Interviewer: The target is a PaaI family thioesterase from Lactococcus, with this sequence: MTLIEQLDIQNLVLTPTGFTAQMPLGDFHAQPQGFLNGGATLAFAEVAAGMASNFLLDDKHFAVGQAVNGNHLNPTKAAGILFAQGLLLHKGGRTHVWELKFTDAREVLVAQATVTNAIVAKRYE

The starting minibinder is: MSSSERVAYNLKRFVEKLEEAEERAARPGDPDSRAADEYFAAATLLSRMLAALDPEQKDEVTKAHRRYVRGEISSDELVDALAEILQ

Designer: Every structure and binding outcome here is a computed prediction, and none is measured.

Interviewer: Does the Y68R mutant hold on to the target more tightly?

Designer: Seemingly not; its predicted grip loosens sharply. Y68, on the binder's third helix, rests against target P16, while arginine finds no steady partner. Binder F40 and V69 also lose some contacts, though A43 gains target T20. A flexible, charged chain is probably a poor replacement for an aromatic face against proline. The starting design remains the parent, the best so far.

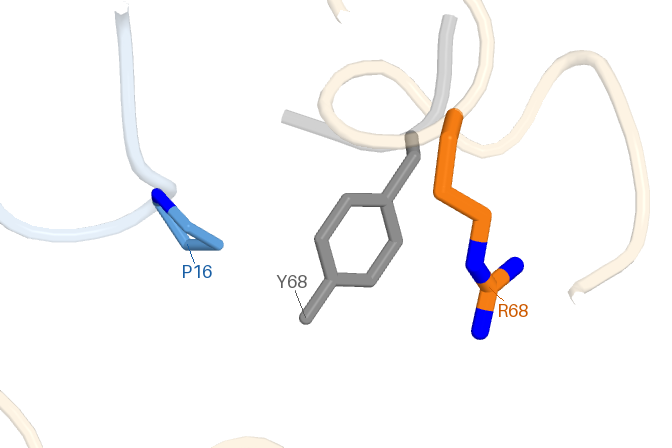
Y68R beside target P16, with the old side chain gray, the new one orange and target residues blue. Each close-up shows one of several predicted models, with close polar atoms joined by dashes; the text goes by what most predictions agree on, which may be fewer bonds.

Interviewer: Is F40Y+H65N+R70K worth making?

Designer: Probably, yes. A gain in binding is predicted, and this becomes the parent. On the second helix, Y40 keeps phenylalanine's packing on target T20 and Q85, gives up F19 and L87, and adds packing and a backbone hydrogen bond at G86. On the third, N65 preserves histidine's bond to the target L14 backbone, while K70 loses arginine's bonds to L56 and L57. Tyrosine's hydroxyl is an attractive explanation, but the three substitutions arrive together.

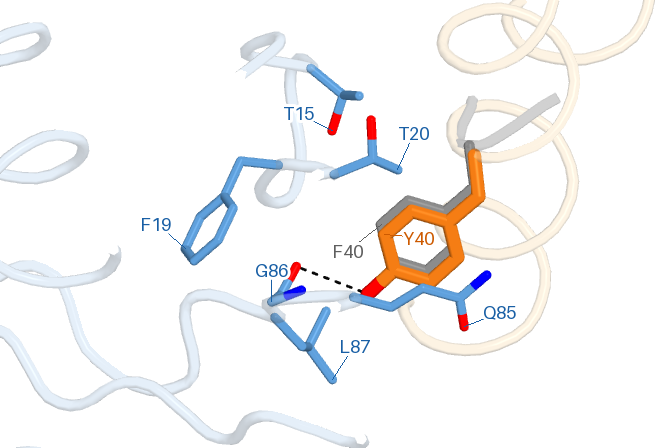
F40Y among target residues including F19, T20, Q85, G86 and L87.

Interviewer: Weaker or stronger with L50A+N65L+Y68F?

Designer: Much weaker, by prediction, with no reliable bound arrangement. In the parent, binder L50 only grazes target V13, N65 bonds to the L14 backbone and Y68 lies on P16. Leucine's side chain cannot make that hydrogen bond, and phenylalanine keeps the ring but drops the hydroxyl. I can't apportion the loss among them.

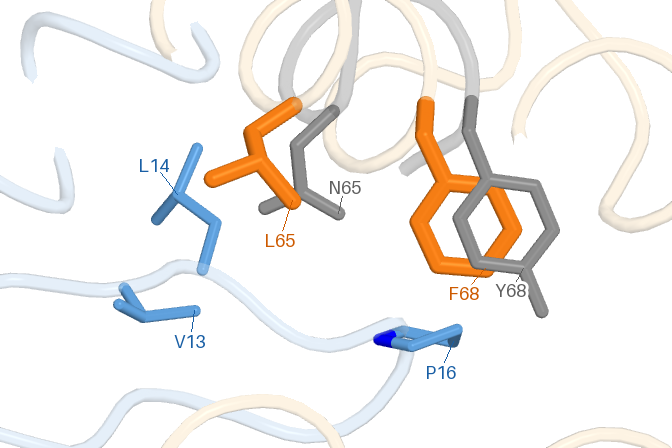
N65L and Y68F near target V13, L14 and P16, overlaid on the parent's pose.

Interviewer: Does Y68I retain less affinity than the parent?

Designer: Yes, far less is predicted, and the binder no longer has a convincing placement. Isoleucine is hydrophobic, but short and branched where tyrosine is long and flat. Covering target P16 seems to take more than a greasy side chain.

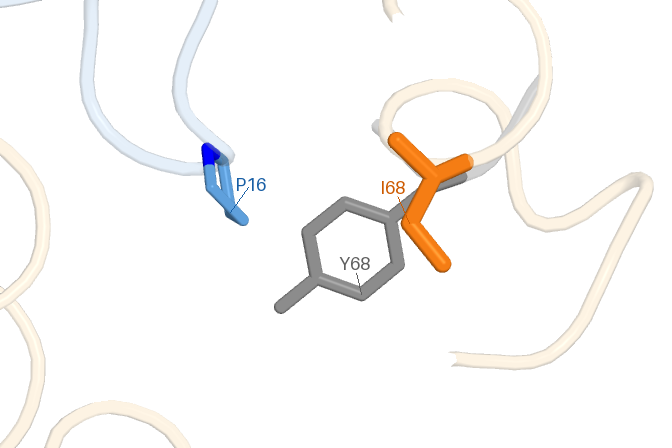
Y68I next to target P16.

Interviewer: Does Y39F weaken or strengthen the association?

Designer: It is predicted to do neither, so the parent keeps Y39. Both rings, projecting from the binder's second helix, lie against the target loop at T15, P16 and T17. The ring apparently does the work here, and the hydroxyl is dispensable.

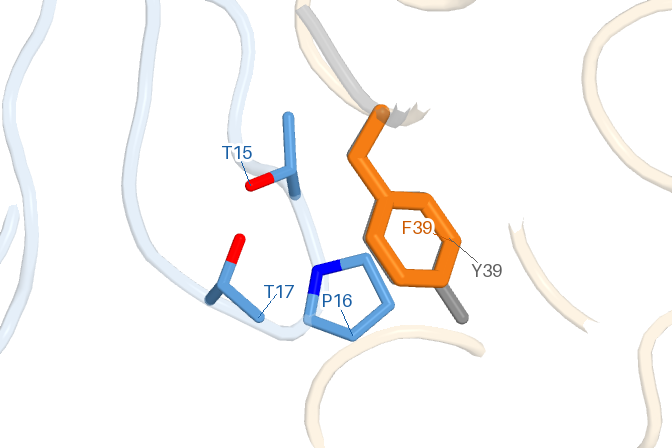
Y39F alongside target T15, P16 and T17.

Interviewer: Does L46G+S47D+V69A grip the target more tightly?

Designer: Seemingly not; predicted binding drops steeply, leaving no trustworthy pose. Binder L46 and S47 only brush the target around V13, whereas V69 sits against L14, T15 and P16. Alanine could leave a gap there, glycine could unsettle the second helix, and aspartate brings a charge to the interface. Any of these might contribute.

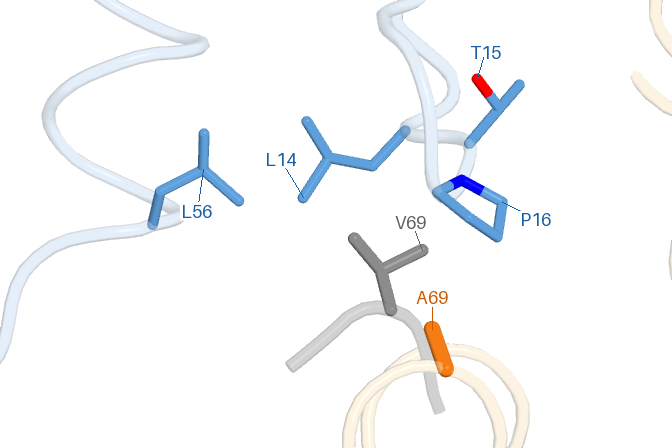
V69A with target L14, T15, P16 and L56, overlaid on the parent's pose.

Interviewer: What about V69W? Is it worth it?

Designer: Probably not; binding is predicted to fall a long way, and the model cannot place the binder with confidence. Valine already fits against target L14, T15 and P16, so I infer that tryptophan's large double ring has too little room.

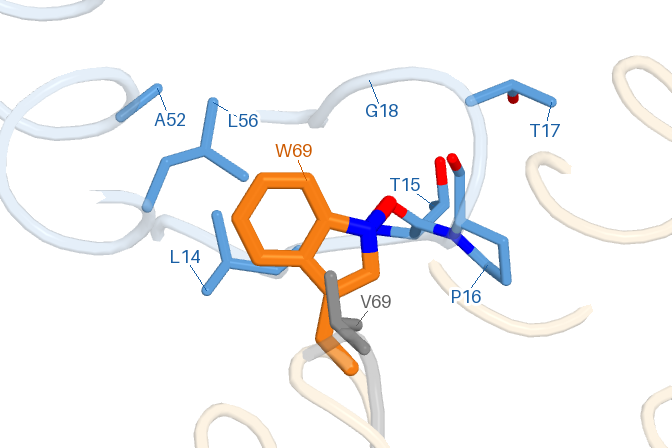
V69W among target residues including L14, T15, P16 and L56.

Interviewer: Is the binder weaker or stronger with K70R?

Designer: Neither, in the prediction, and K70 stays. Lysine only skims the target from F55 to D58. Arginine regains hydrogen bonds to the L56 and L57 backbone and packs against L56, with no evident benefit. This reversal also suggests that the earlier gain comes from F40Y, H65N or both.

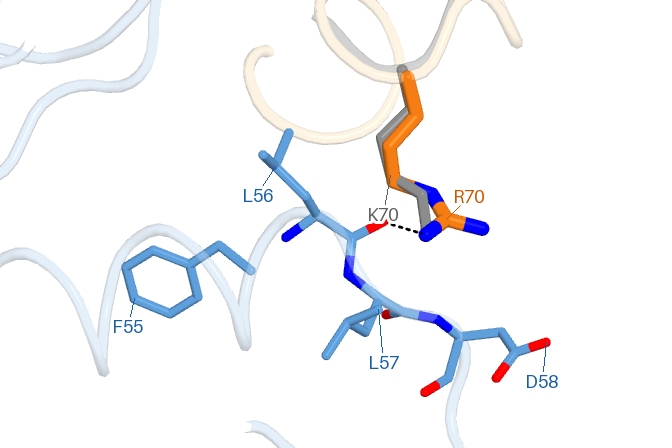
K70R near target F55, L56, L57 and D58.

Interviewer: Does Y39W+N65T+Y68G keep less affinity than the parent?

Designer: Yes, much less is expected, and no dependable complex emerges. Tryptophan enlarges the ring facing target T15 to T17, threonine may not reach the L14 backbone as asparagine does, and glycine removes the side chain covering P16. The other Y68 mutants make that removal a suspect, without clearing its companions.

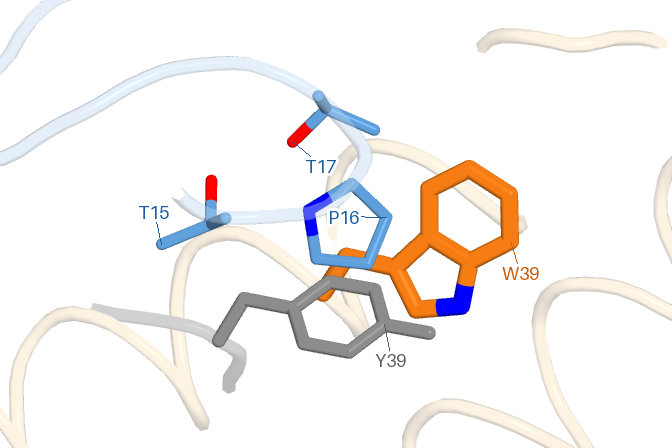
Y39W beside target T15, P16 and T17.

Interviewer: Does Y40F+L50Y+N65F strengthen or weaken the association?

Designer: It weakens it greatly in the model, leaving the pose uncertain. The two phenylalanines lack the groups that bond to the target backbone at G86 and L14, and tyrosine adds bulk where binder L50 just reaches target V13. Lost bonds and crowding are both plausible, but can't be separated.

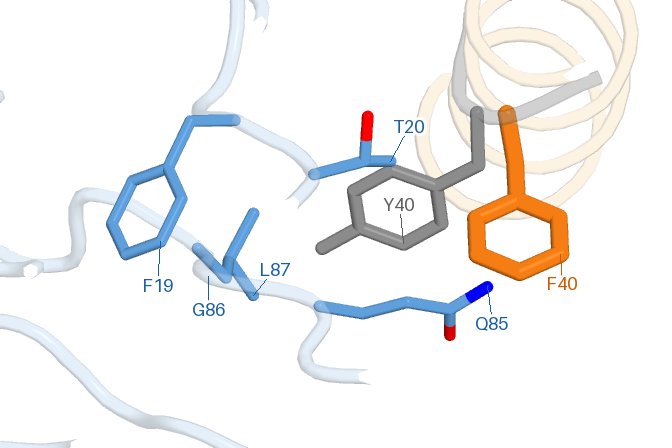
Y40F near target F19, T20, Q85, G86 and L87, overlaid on the parent's pose.

Interviewer: Does L46V+S47A+Y68T hold the target more firmly?

Designer: Seemingly not; its modelled hold is far looser, with no credible docking position. Binder L46 and S47 make only glancing contact, the first with target V13 and the second with N11, V13, T20 and Q22. Threonine at 68 removes the ring from P16, which may be enough to explain the loss, though it isn't isolated.

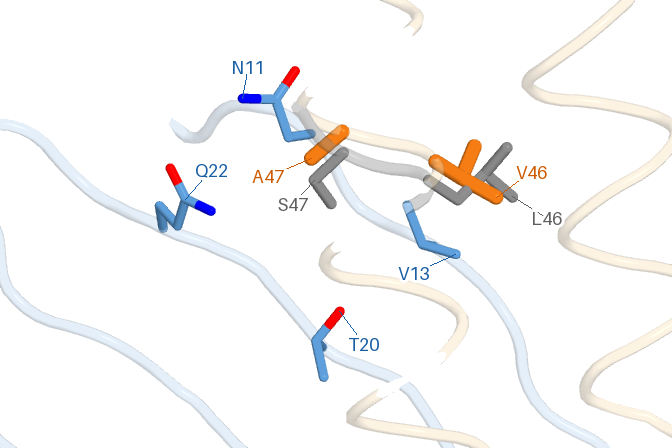
S47A and L46V near target N11, V13, T20 and Q22, overlaid on the parent's pose.

Interviewer: Would A36D+R66Q+K70R be worthwhile?

Designer: Probably not; a large fall in binding is predicted. On the second helix, D36 gains a hydrogen bond to target T17, and on the third, R70 bonds to the F55 and L57 backbone. Q66 still touches target F55 but loses arginine's backbone bond there and its packing on L14. Since K70R alone changes little, I suspect the new negative charge at 36, the shorter chain at 66, or both.

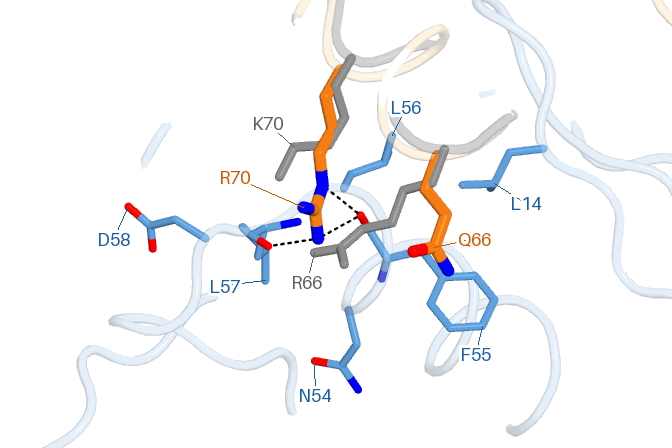
R66Q and K70R with target residues including L14, F55, L56 and L57.

Interviewer: Weaker or stronger with V69I?

Designer: Weaker, the prediction says, though less drastically than with tryptophan. Isoleucine touches the same target residues as valine, L14, T15 and P16, so the contacts don't explain it. Both larger replacements losing suggests a tight space where even one extra carbon is costly.

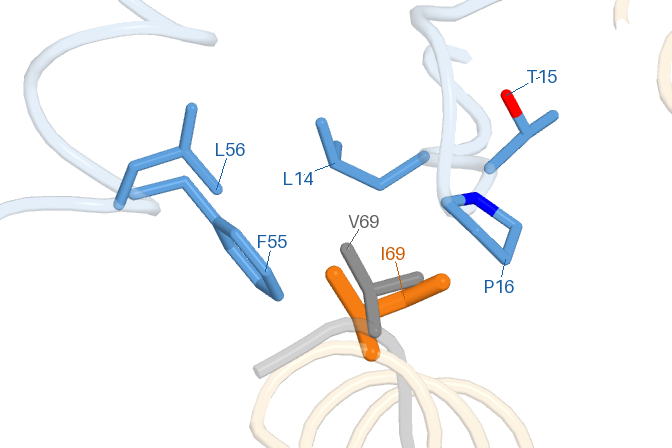
V69I amid target L14, T15, P16, F55 and L56.

Interviewer: Does Y40Q retain less affinity than the parent?

Designer: Yes, it is predicted to retain far less. Tyrosine spans target T20, Q85 and G86 and bonds to the G86 backbone; glutamine keeps only Q85. Binder A36 picks up target T17, evidently without compensating. Glutamine can form hydrogen bonds, but these target strands appear to favor a broad ring.

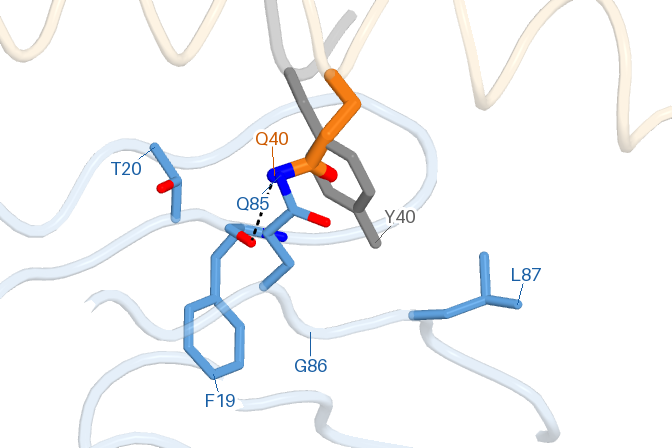
Y40Q facing target F19, T20, Q85, G86 and L87.

Interviewer: Does Y68E weaken or strengthen binding?

Designer: It weakens predicted binding severely. Glutamate makes no lasting target contact, and binder V69 also slips off target P16, although N65 and K70 gain contacts with L14 and L57. Positive, negative and branched hydrophobic replacements all lose at 68, which points to the tyrosine's fit against proline.

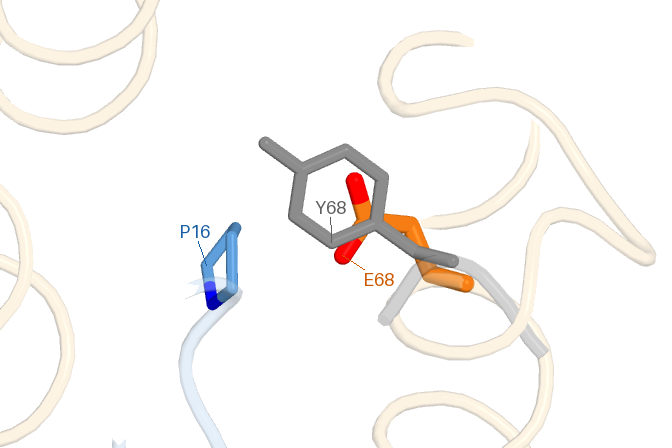
Y68E close to target P16.

Interviewer: Does T62Q cling more tightly to the target?

Designer: Seemingly yes; binding is predicted to improve, and this becomes the parent. T62, on the third helix, has no steady target contact in the previous parent. The longer glutamine reaches the backbone of target L12 and forms a hydrogen bond, probably giving another anchor on that loop. Binder R66 loses its bond to the target F55 backbone, so that bond looks expendable.

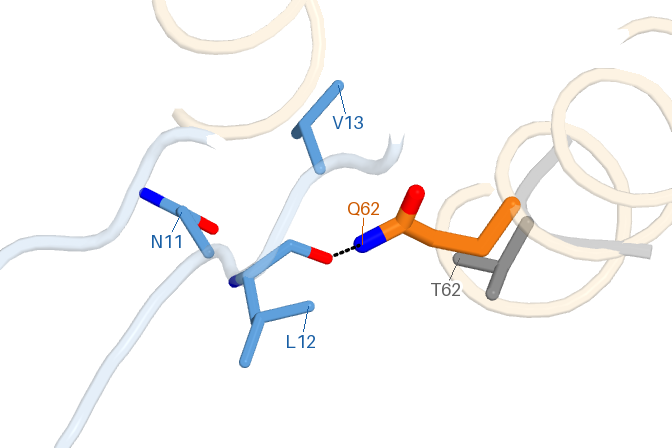
T62Q beside target N11, L12 and V13.

Interviewer: Is A36V+Y40F+K70S worth trying?

Designer: Probably not; binding is expected to fall. V36 packs on target T17 and L87, which alanine hardly reaches, while S70 loses lysine's faint contact with F55 to L57. F40 still covers T20, Q85 and G86 but cannot bond to the G86 backbone. That fits a useful role for tyrosine's hydroxyl, although the other substitutions could share the cost.

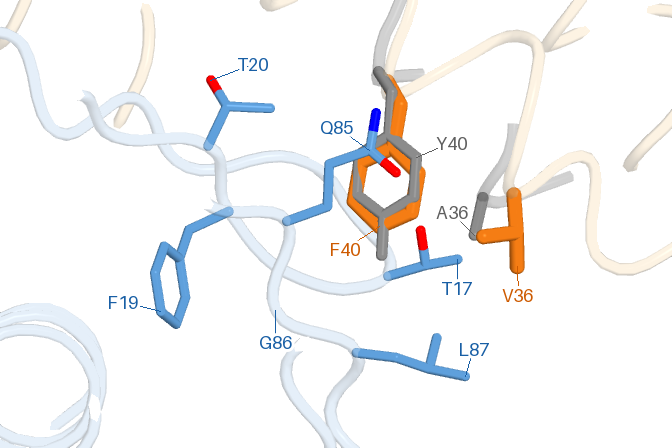
Y40F and A36V among target residues including T17, T20, Q85, G86 and L87.

Interviewer: Weaker or stronger with P31Y?

Designer: Neither, as modelled, so P31 stays. It sits in a binder loop, where neither proline nor tyrosine makes steady contact with the target. An added ring seems to offer nothing without a surface to meet.

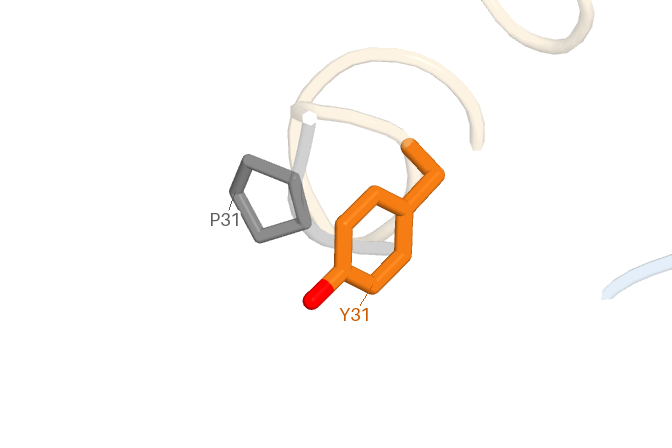
P31Y, with no target residue close enough to be drawn.

Interviewer: Which design comes out best overall?

Designer: The one carrying F40Y+T62Q+H65N+R70K. It is predicted to bind far better than the start, with a confidently modelled interface. Its sequence is: MSSSERVAYNLKRFVEKLEEAEERAARPGDPDSRAADEYYAAATLLSRMLAALDPEQKDEVQKANRRYVKGEISSDELVDALAEILQ

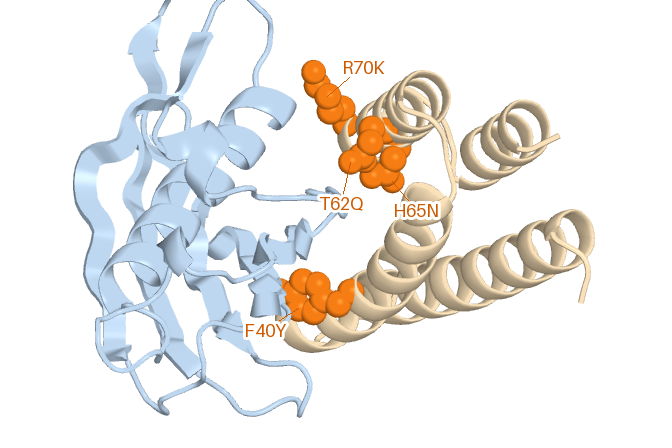
The whole final complex, with the target pale blue, the binder pale orange and side chains that differ from the start as orange spheres.

Interviewer: What does this target want from a binder?

Designer: The predictions favor close packing around the target loop from N11 to T17, with hydrogen bonds to exposed backbone. On the binder, that means tyrosine or phenylalanine at 39, tyrosine at 68 against target P16, and compact valine at 69. Q62 and N65 supply neutral amides for the target backbone at L12 and L14, though N65 is never varied alone. On the target's strands, tyrosine at 40 combines packing with a bond to G86. Binder A43 adds contact with target V13 and T20, L50 with N11, and R66 with L14 and F55. Position 70 accepts lysine or arginine.

The predictions argue against nonaromatic residues at 68, larger side chains at 69 and trading the ring at 40 for glutamine. Every mutant that replaces N65 also fares badly, though always alongside other substitutions. Extra contacts alone are no guarantee: the predictions favor a new bond that leaves the packing around target P16 and the strands intact.